# Designing a minibinder against a nitroreductase

The target is a nitroreductase family protein from Eubacteriales. Its site combines two partly helical stretches, E62 to R70 and G131 to K137, which mix acidic, basic and hydrophobic residues.

Target sequence: MDAISCIEERQSVRKFLSKPIDRDLITKLVDLAGQIPSWKNAQPTRYAAIDSREILDRLAEEATPDFNSRVLRGAHAAVAVTAVKKRSGFERDGSPSTKYGDGYTFFDCGVSCQTFCLAAKDHGIGTVILGVFDIDKASAILNVPPEEELIALIALGYPDGETPKVKKKDHEKLLRWL

Starting 66-residue minibinder: SNSSPEAQEVRQEIIDMAEELKGKKLTRVLIHLREMLIAALRNEDFEEYAPEYRELLPFIRRKLAQ

The two are predicted to dock like this:
């Protein structure tokens, strides 16, 4: 699909069919998400793909509130998005490059997450980015390396039905000229 | 719609939980969850999100029990 259609049609999908997603397809989505620009091309984002029902159910039971637990229990797969610490927004000696500290690390991961979601939409896969979870428990369940920080979980699967469009602000609210 | 009376009940439940947490030694996770409750009370669109905010309460209860 073209870029504009993909941007306009992508929605946060929270209900999924039981149809499995091929691992080769998830691999392709990660490669596409890897095309993002990043701070000095630091490429801090890492992906842990999860299609183990046992691991997904553990995350749902132990690490998420009910509104996210339901999503994980219904999802075929998830991708944990982590970032390598002290890369984006940092000097080679580990000192912050800006007053934002690790803010550009989160910025780069946000670009990565949305690019992943657009690539998934183009392949008929629904996604939702989950930001509310027990980061310590989720990191332990997923064996996140100590040099990385868990930023988000992306639940994914083939959509079960339609997702209503969410009203968005337009340029009258979002844009000002100088 | 009955969402407005229900939203007021959720608001009070959130206030009560935030007050209960105030007097406790909190883990990093619980500190962040309490901050989310306080932020929710300031959301101009609280009524739209009230069902979701209510579901943070049992999650917090589970974390307190651990």
């Amino acid at each position: 699909m073209d870029a504009i259609s993909c941007i306009e049609e992508r929605q946060s999908v929270r209900k999924f069919l039981s149809k499995p997603i091929d691992r080769d397809l998830i691999t392709k989505l990660v490669d596409l998400a890897g095309q993002i620009p990043s701070w000095k091309n630091a490429q801090p984002t890492r992906y842990a793909a999860i299609d183990s029902r046992e691991i997904l159910d553990r995350l749902a039971e132990e690490a998420t509130p009910d509104f996210n637990s339901r999503v994980l229990r219904g999802a075929h797969a998830a991708v944990a998005v982590t970032a390598v610490k002290k890369r984006s927004g940092f000097e080679r000696d580990g000192s912050p490059s800006t007053k934002y500290g690790d803010g550009y690390t989160f910025f780069d991961c946000g670009v990565s997450c949305q690019t992943f979601c657009l690539a998934a939409k183009d392949h008929g896969i629904g996604t939702v980015i989950l930001g509310v979870f027990d980061i310590d428990k989720a990191s332990a369940i997923l064996n996140v390396p100590p040099e990385e920080e868990l930023i988000a979980l992306i639940a994914l699967g083939y959509p079960d039905g339609e997702t209503p469009k969410v009203k968005k602000k337009d340029h009258e609210k979002l844009l000002r000229w100088l | 719609s009955n969402s407005s009376p229900e939203a007021q009940e959720v608001r009070q439940e959130i206030i009560d939980m935030a007050e209960e947490l105030k007097g406790k030694k909190l883990t990093r996770v619980l500190i962040h969850l309490r901050e989310m409750l306080i932020a929710a009370l300031r959301n101009e669109d609280f009524e739209e999100y009230a069902p979701e905010y209510r579901e943070l309460l049992p999650f917090i209860r589970r974390k307190l029990a651990q």

All structures and binding effects here are computed, not measured. Each trial mutates the parent, the best binder so far.

## Around the target's D134

Q: Trial 1 is R28N+K63I. The binder's R28 (helix 2) forms a salt bridge with target D136. Its K63 (helix 3) forms one with target D134 and hydrogen-bonds to the target's E62 backbone. How is complex formation affected?

A: It is predicted to be disfavoured, and the parent stays. No reliable pose emerges, perhaps because two salt bridges go at once.

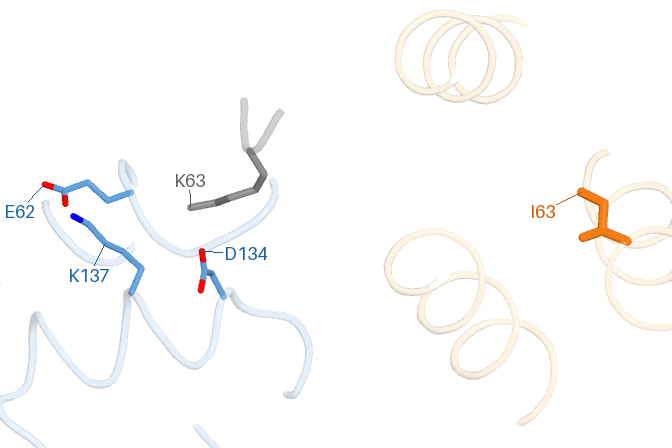
K63I overlaid on the parent's pose near target E62, D134 and K137, with the old side chain gray, the new one orange and target residues blue. Here and below, any dashes link polar atoms that lie close in one sampled model; the description keeps to bonds found in a majority of the models.

Q: Trial 2 is R28N+V29T. In helix 2, R28 pairs with target D136 and V29 rests against target D134. Does it qualify as an improvement?

A: It does; predicted binding goes up, and both mutations are kept. N28 only grazes D136, while T29 adds a hydrogen bond to D134. A hydroxyl plausibly suits this carboxylate better than valine's methyl, though neither mutation is tested alone.

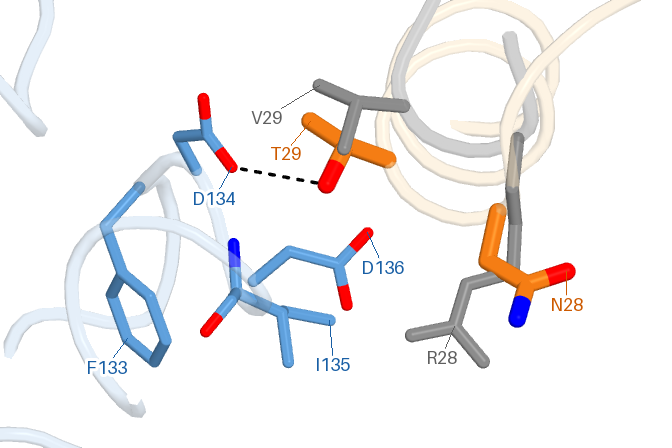
R28N+V29T beside target D134, I135 and D136.

Q: Trial 3 is F59A+K63R. In helix 3, F59 lies across target A63, T64, P65, F133 and D134, while K63 contacts target E62 and D134. Is the pair affinity-enhancing, affinity-reducing or neutral?

A: Strongly affinity-reducing, by prediction, so the parent stays. The complex cannot be placed reliably. Arginine preserves the charge, making the lost aromatic ring the likelier cause.

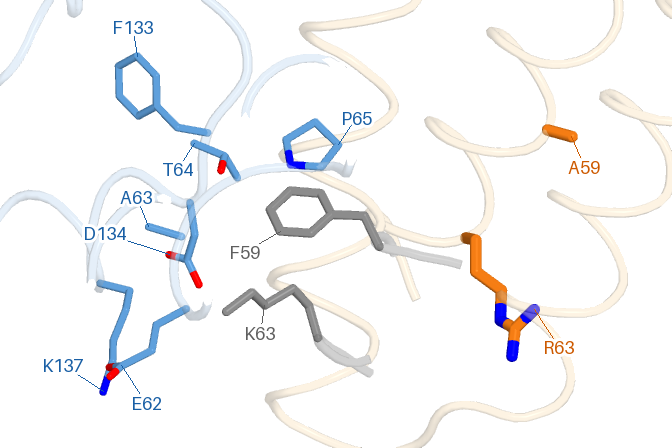
F59A+K63R overlaid on the parent's pose near target T64, P65, F133 and D134.

## The target's F67 and V132 surfaces

Q: Trial 4 is E52D, at a helix 3 residue that leans on target F67. How does the variant compare with the parent?

A: It is predicted to bind far worse and is dropped. Its pose is uncertain. The charge is unchanged, so aspartate may be too short to reach the ring, or may support the helix less well.

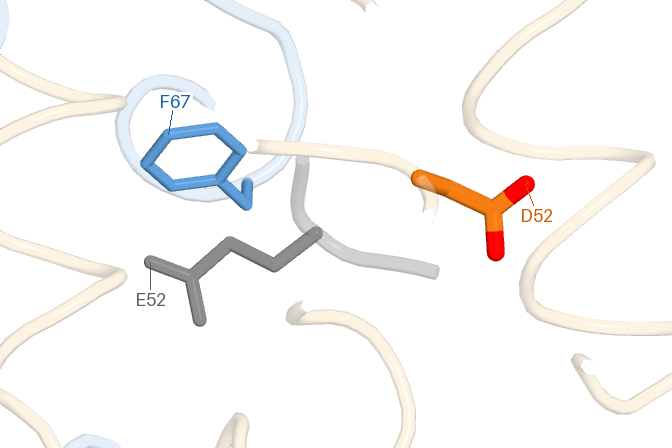
E52D overlaid on the parent's pose beside target F67.

Q: Trial 5 is H32R+E48D. H32 in helix 2 sits against target I135; E48 in helix 3 makes no lasting contact. What is the verdict?

A: Very unfavourable; predicted binding falls sharply, and neither is kept. No clear pose results. A long, charged arginine may fit poorly beside I135, but E48D could also contribute.

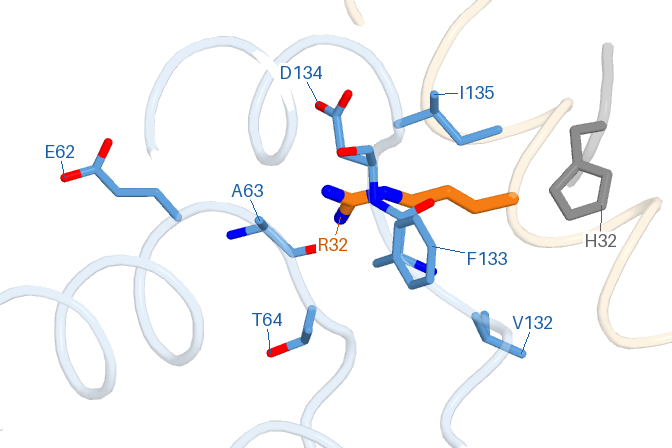
H32R overlaid on the parent's pose near target V132, F133 and I135.

Q: Trial 6 is L33M+E44D+E55K+K63F. L33 (helix 2) grazes target V132, and loop residue E44 grazes target K169. E55 (helix 3) contacts target F67 and pairs with target R70, while K63 pairs with target D134. Weaker or stronger?

A: Much weaker in the prediction, so the parent stays. There is no dependable pose. Placing lysine opposite R70 could turn attraction into repulsion, although four mutations share the result.

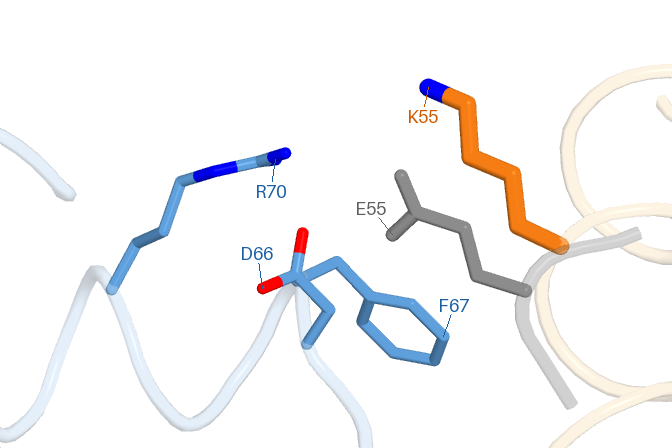
E55K beside target D66, F67 and R70.

Q: Trial 7 is M36V, at a helix 2 residue resting on target V132. What happens to complex formation?

A: It is predicted to be favoured, and V36 is carried forward. Valine still meets V132. The binder's T29 gains hydrogen bonds to target D136, and its H32 gains one to the target's G131 backbone. The smaller side chain may let helix 2 settle closer.

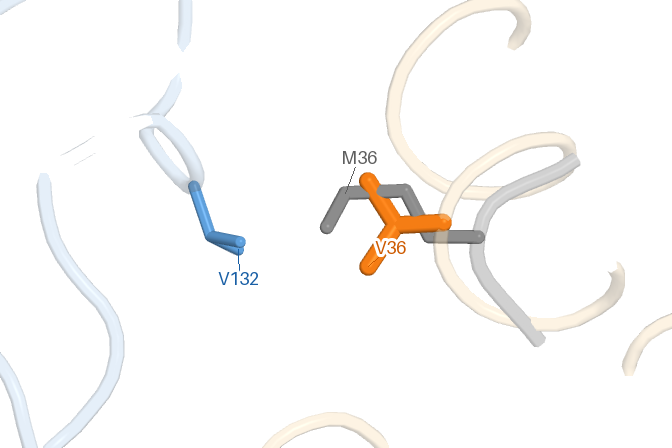
M36V beside target V132.

Q: Trial 8 is V36L+K63I. V36 touches target V132, and K63 makes polar contacts with target E62 and D134. Is this one worth keeping?

A: No; predicted binding goes down. L36 still touches V132, while I63 packs against D134 without lysine's salt bridge or hydrogen bond. Leucine's bulk may undo the closer fit, but the two effects are not separated.

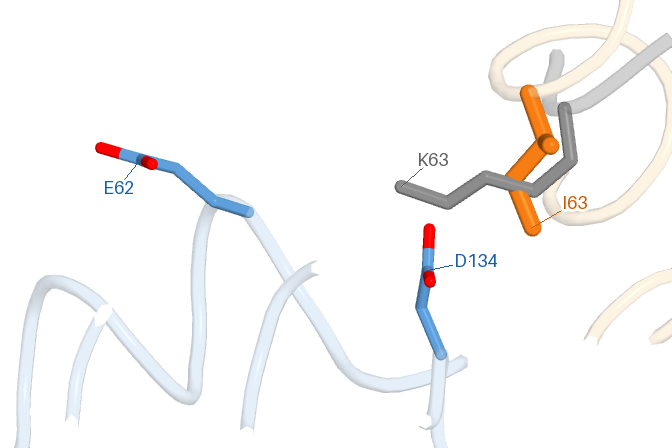
K63I beside target E62 and D134.

## The target's acidic patch and the binder's helix 3

Q: Trial 9 is T29K+R62Q. T29 hydrogen-bonds to target D134, I135 and D136, and the binder's R62 (helix 3) brushes target T64. How would you categorise the effect on affinity?

A: It is predicted to be strongly affinity-reducing, and the parent stays. No convincing pose is found. Lysine complements the nearby acids in charge, but probably cannot reproduce threonine's short-range hydrogen bonds.

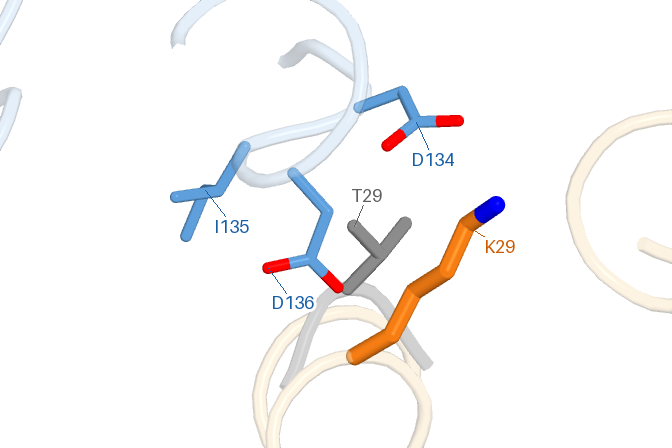
T29K overlaid on the parent's pose near target D134, I135 and D136.

Q: Trial 10 is P58A, at a helix 3 position with no sustained target contact. How does it bind relative to the parent?

A: Far worse, as modelled, so the parent is retained. The pose is unresolved, and the contacts do not explain the loss.

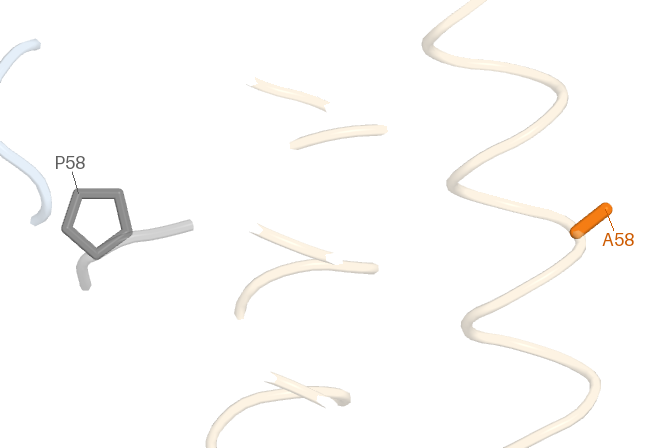
P58A overlaid on the parent's pose, with no target residue close enough to draw.

Q: Trial 11 is A50V+K63I. A50 in helix 3 has no regular target contact, while K63 engages target E62 and D134. What verdict would you give?

A: Favourable; predicted binding rises, and both mutations join the parent. V50 makes no steady contact, I63 retains only packing against D134, and the binder's L56 loosens from target P65 and F67. The contacts do not explain the gain, but lysine's salt bridge appears dispensable here.

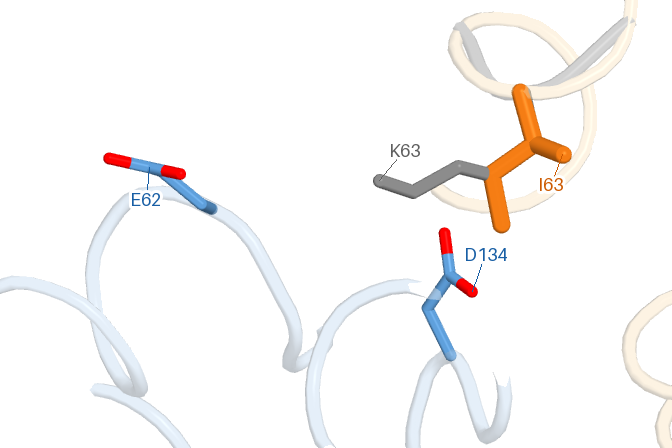
K63I near target E62 and D134.

Q: Trial 12 is T29F+E44A+E55Y+F59R. T29 bonds to target D134 through D136, E44 grazes target K169, E55 pairs with target R70, and F59 covers the patch around target P65. Does binding weaken or strengthen?

A: It is predicted to weaken greatly, and the variant is discarded. No trustworthy pose remains. Losing a hydroxyl, a salt-bridging acid and a packing ring together probably removes too much.

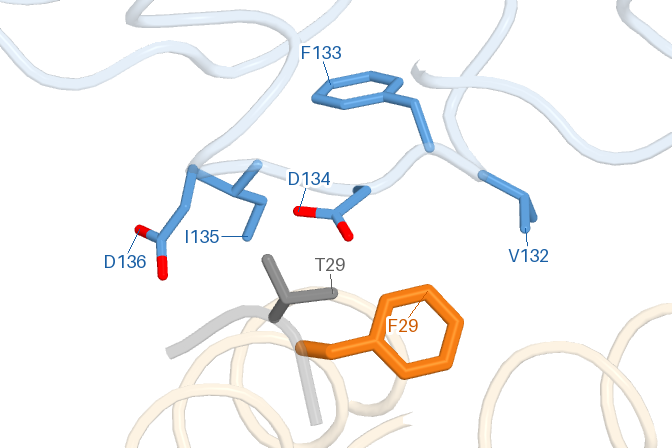
T29F beside target D134, I135 and D136.

## The face toward the target's P65

Q: Trial 13 is E44R+E52L+L56A+F59L. E44 brushes target K169 and E52 meets target F67. L56 (helix 3) lightly touches target P65, F67 and V132, and F59 spans target P65 and F133. Is complex formation helped or hindered?

A: It is predicted to be strongly hindered, so the parent stands. The binder has no well-defined pose. Smaller side chains at 56 and 59 may leave this face underpacked, though neither is isolated.

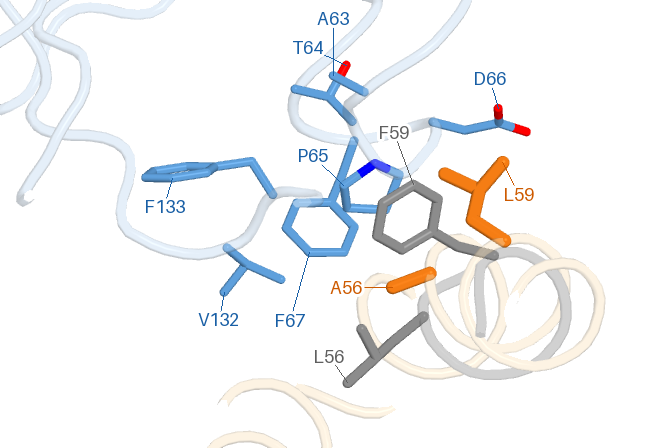
L56A+F59L overlaid on the parent's pose near target P65, F67, V132 and F133.

Q: Trial 14 is K24Y+L26Q+P51K+P58A. The binder's K24 and L26 lie in a loop, P51 and P58 lie in helix 3, and none touches the target consistently. Does the set earn a place?

A: It does; predicted binding improves, and all four are kept. Only K51 comes near the target, beside the like-charged R70. Elsewhere, binder N28 gains a hydrogen bond to target D136, and binder R62 a salt bridge to target D66. Replacing both prolines may reshape helix 3, but no single mutation can be credited, and P58A alone fared badly in an earlier parent.

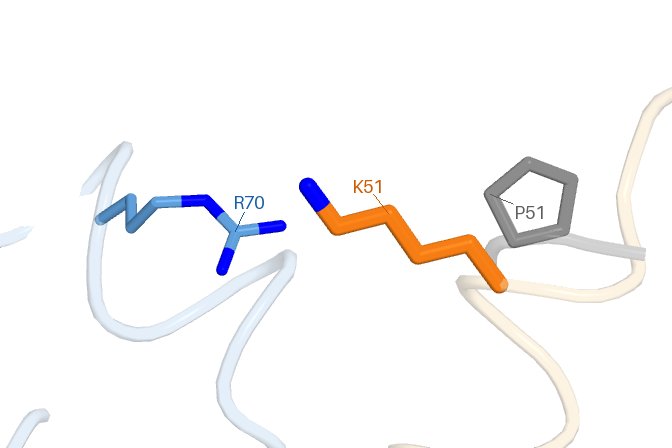
P51K beside target R70.

Q: Trial 15 is L56F+F59I. L56 skims target P65, F67 and V132, while F59 packs from target A63 to P65 and against F133 and D134. Which affinity category fits?

A: Strongly affinity-reducing in the model, and the parent stays. The pose is again uncertain. A ring at 56 apparently cannot replace one at 59, and might itself crowd the interface.

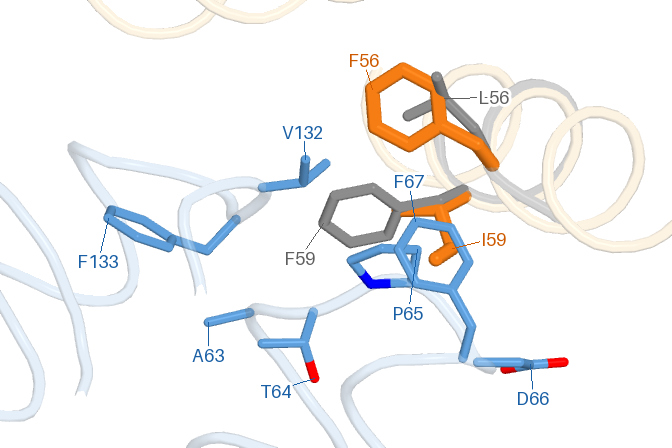
L56F+F59I overlaid on the parent's pose near target P65, F67, V132 and F133.

Q: Trial 16 is L56I, changing that same light contact with target P65, F67 and V132. How does it compare with the parent?

A: It is predicted to bind comparably, so L56 stays. I56 packs against F67 and V132 without clear benefit, suggesting that either aliphatic shape fits.

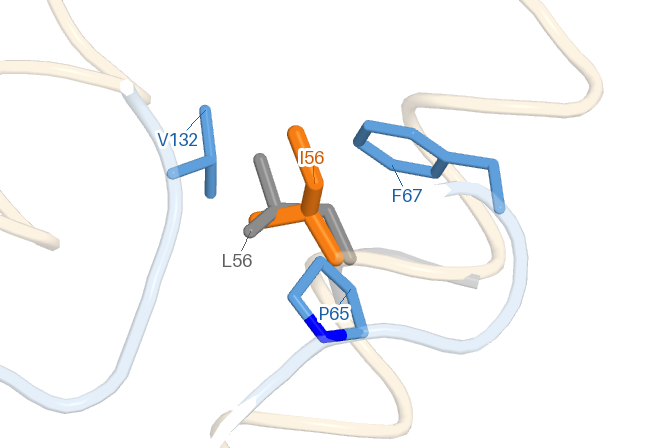
L56I beside target P65, F67 and V132.

Q: Trial 17 is T29R+F59M. T29 hydrogen-bonds along target D134 to D136, and F59 covers target A63 to P65, F133 and D134. What is your verdict?

A: Very unfavourable; predicted binding drops steeply, and the parent stays. R29 forms a salt bridge with D134 but loses threonine's hydrogen bonds, and M59 reaches only T64 and P65. The binder's N28 and R62 also lose their bonds to target D136 and D66. One new charge pair seems insufficient compensation.

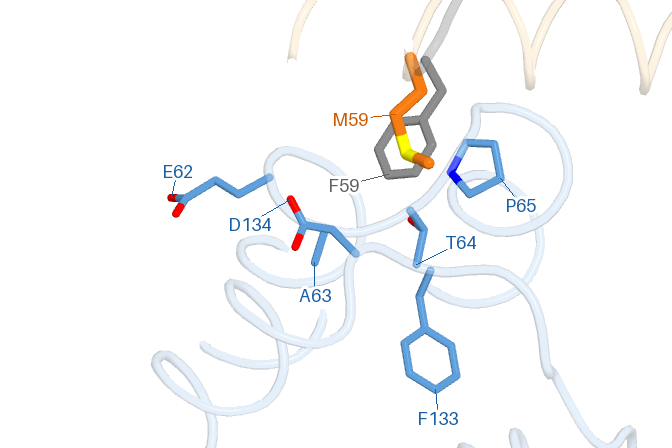
F59M beside target T64, P65, F133 and D134.

## What the target wants

The best design comes from trial 14 and carries K24Y+L26Q+R28N+V29T+M36V+A50V+P51K+P58A+K63I. It is predicted to bind far better than the start, with a confidently modelled interface.

Final sequence: SNSSPEAQEVRQEIIDMAEELKGYKQTNTLIHLREVLIAALRNEDFEEYVKEYRELLAFIRRILAQ

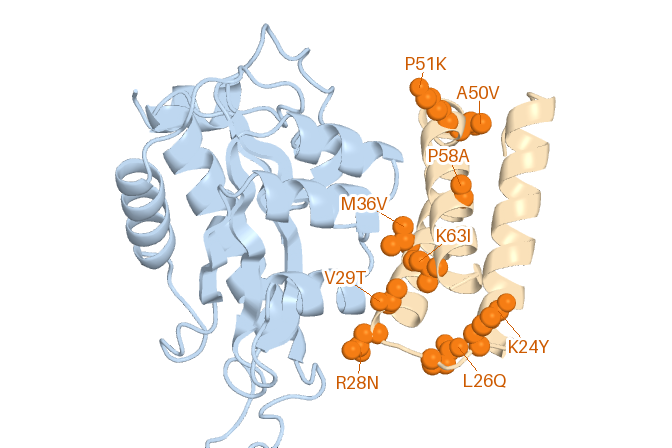
The final complex, with the target pale blue, the binder pale orange and side chains that differ from the start as orange spheres.

On the binder's helix 2, the predictions favour compact hydrogen-bonding residues: T29 against target D134 to D136, supported by N28. H32 suits target G131 and I135, and a small hydrophobic V36 suits target V132.

On helix 3, they favour aromatic F59 over target P65 and F133, and full-length E52 against target F67. Binder E55 and R62 supply complementary charges for target R70 and D66. Position 56 accepts leucine or isoleucine, and position 63 need not be charged.

The predictions argue against shortening E52, reversing the charge of E55, placing bulky residues at 29 or replacing F59. Apart from E52D, those warnings rest on combined mutations. Context also matters, since K63I and P58A each appear in both losing and winning variants.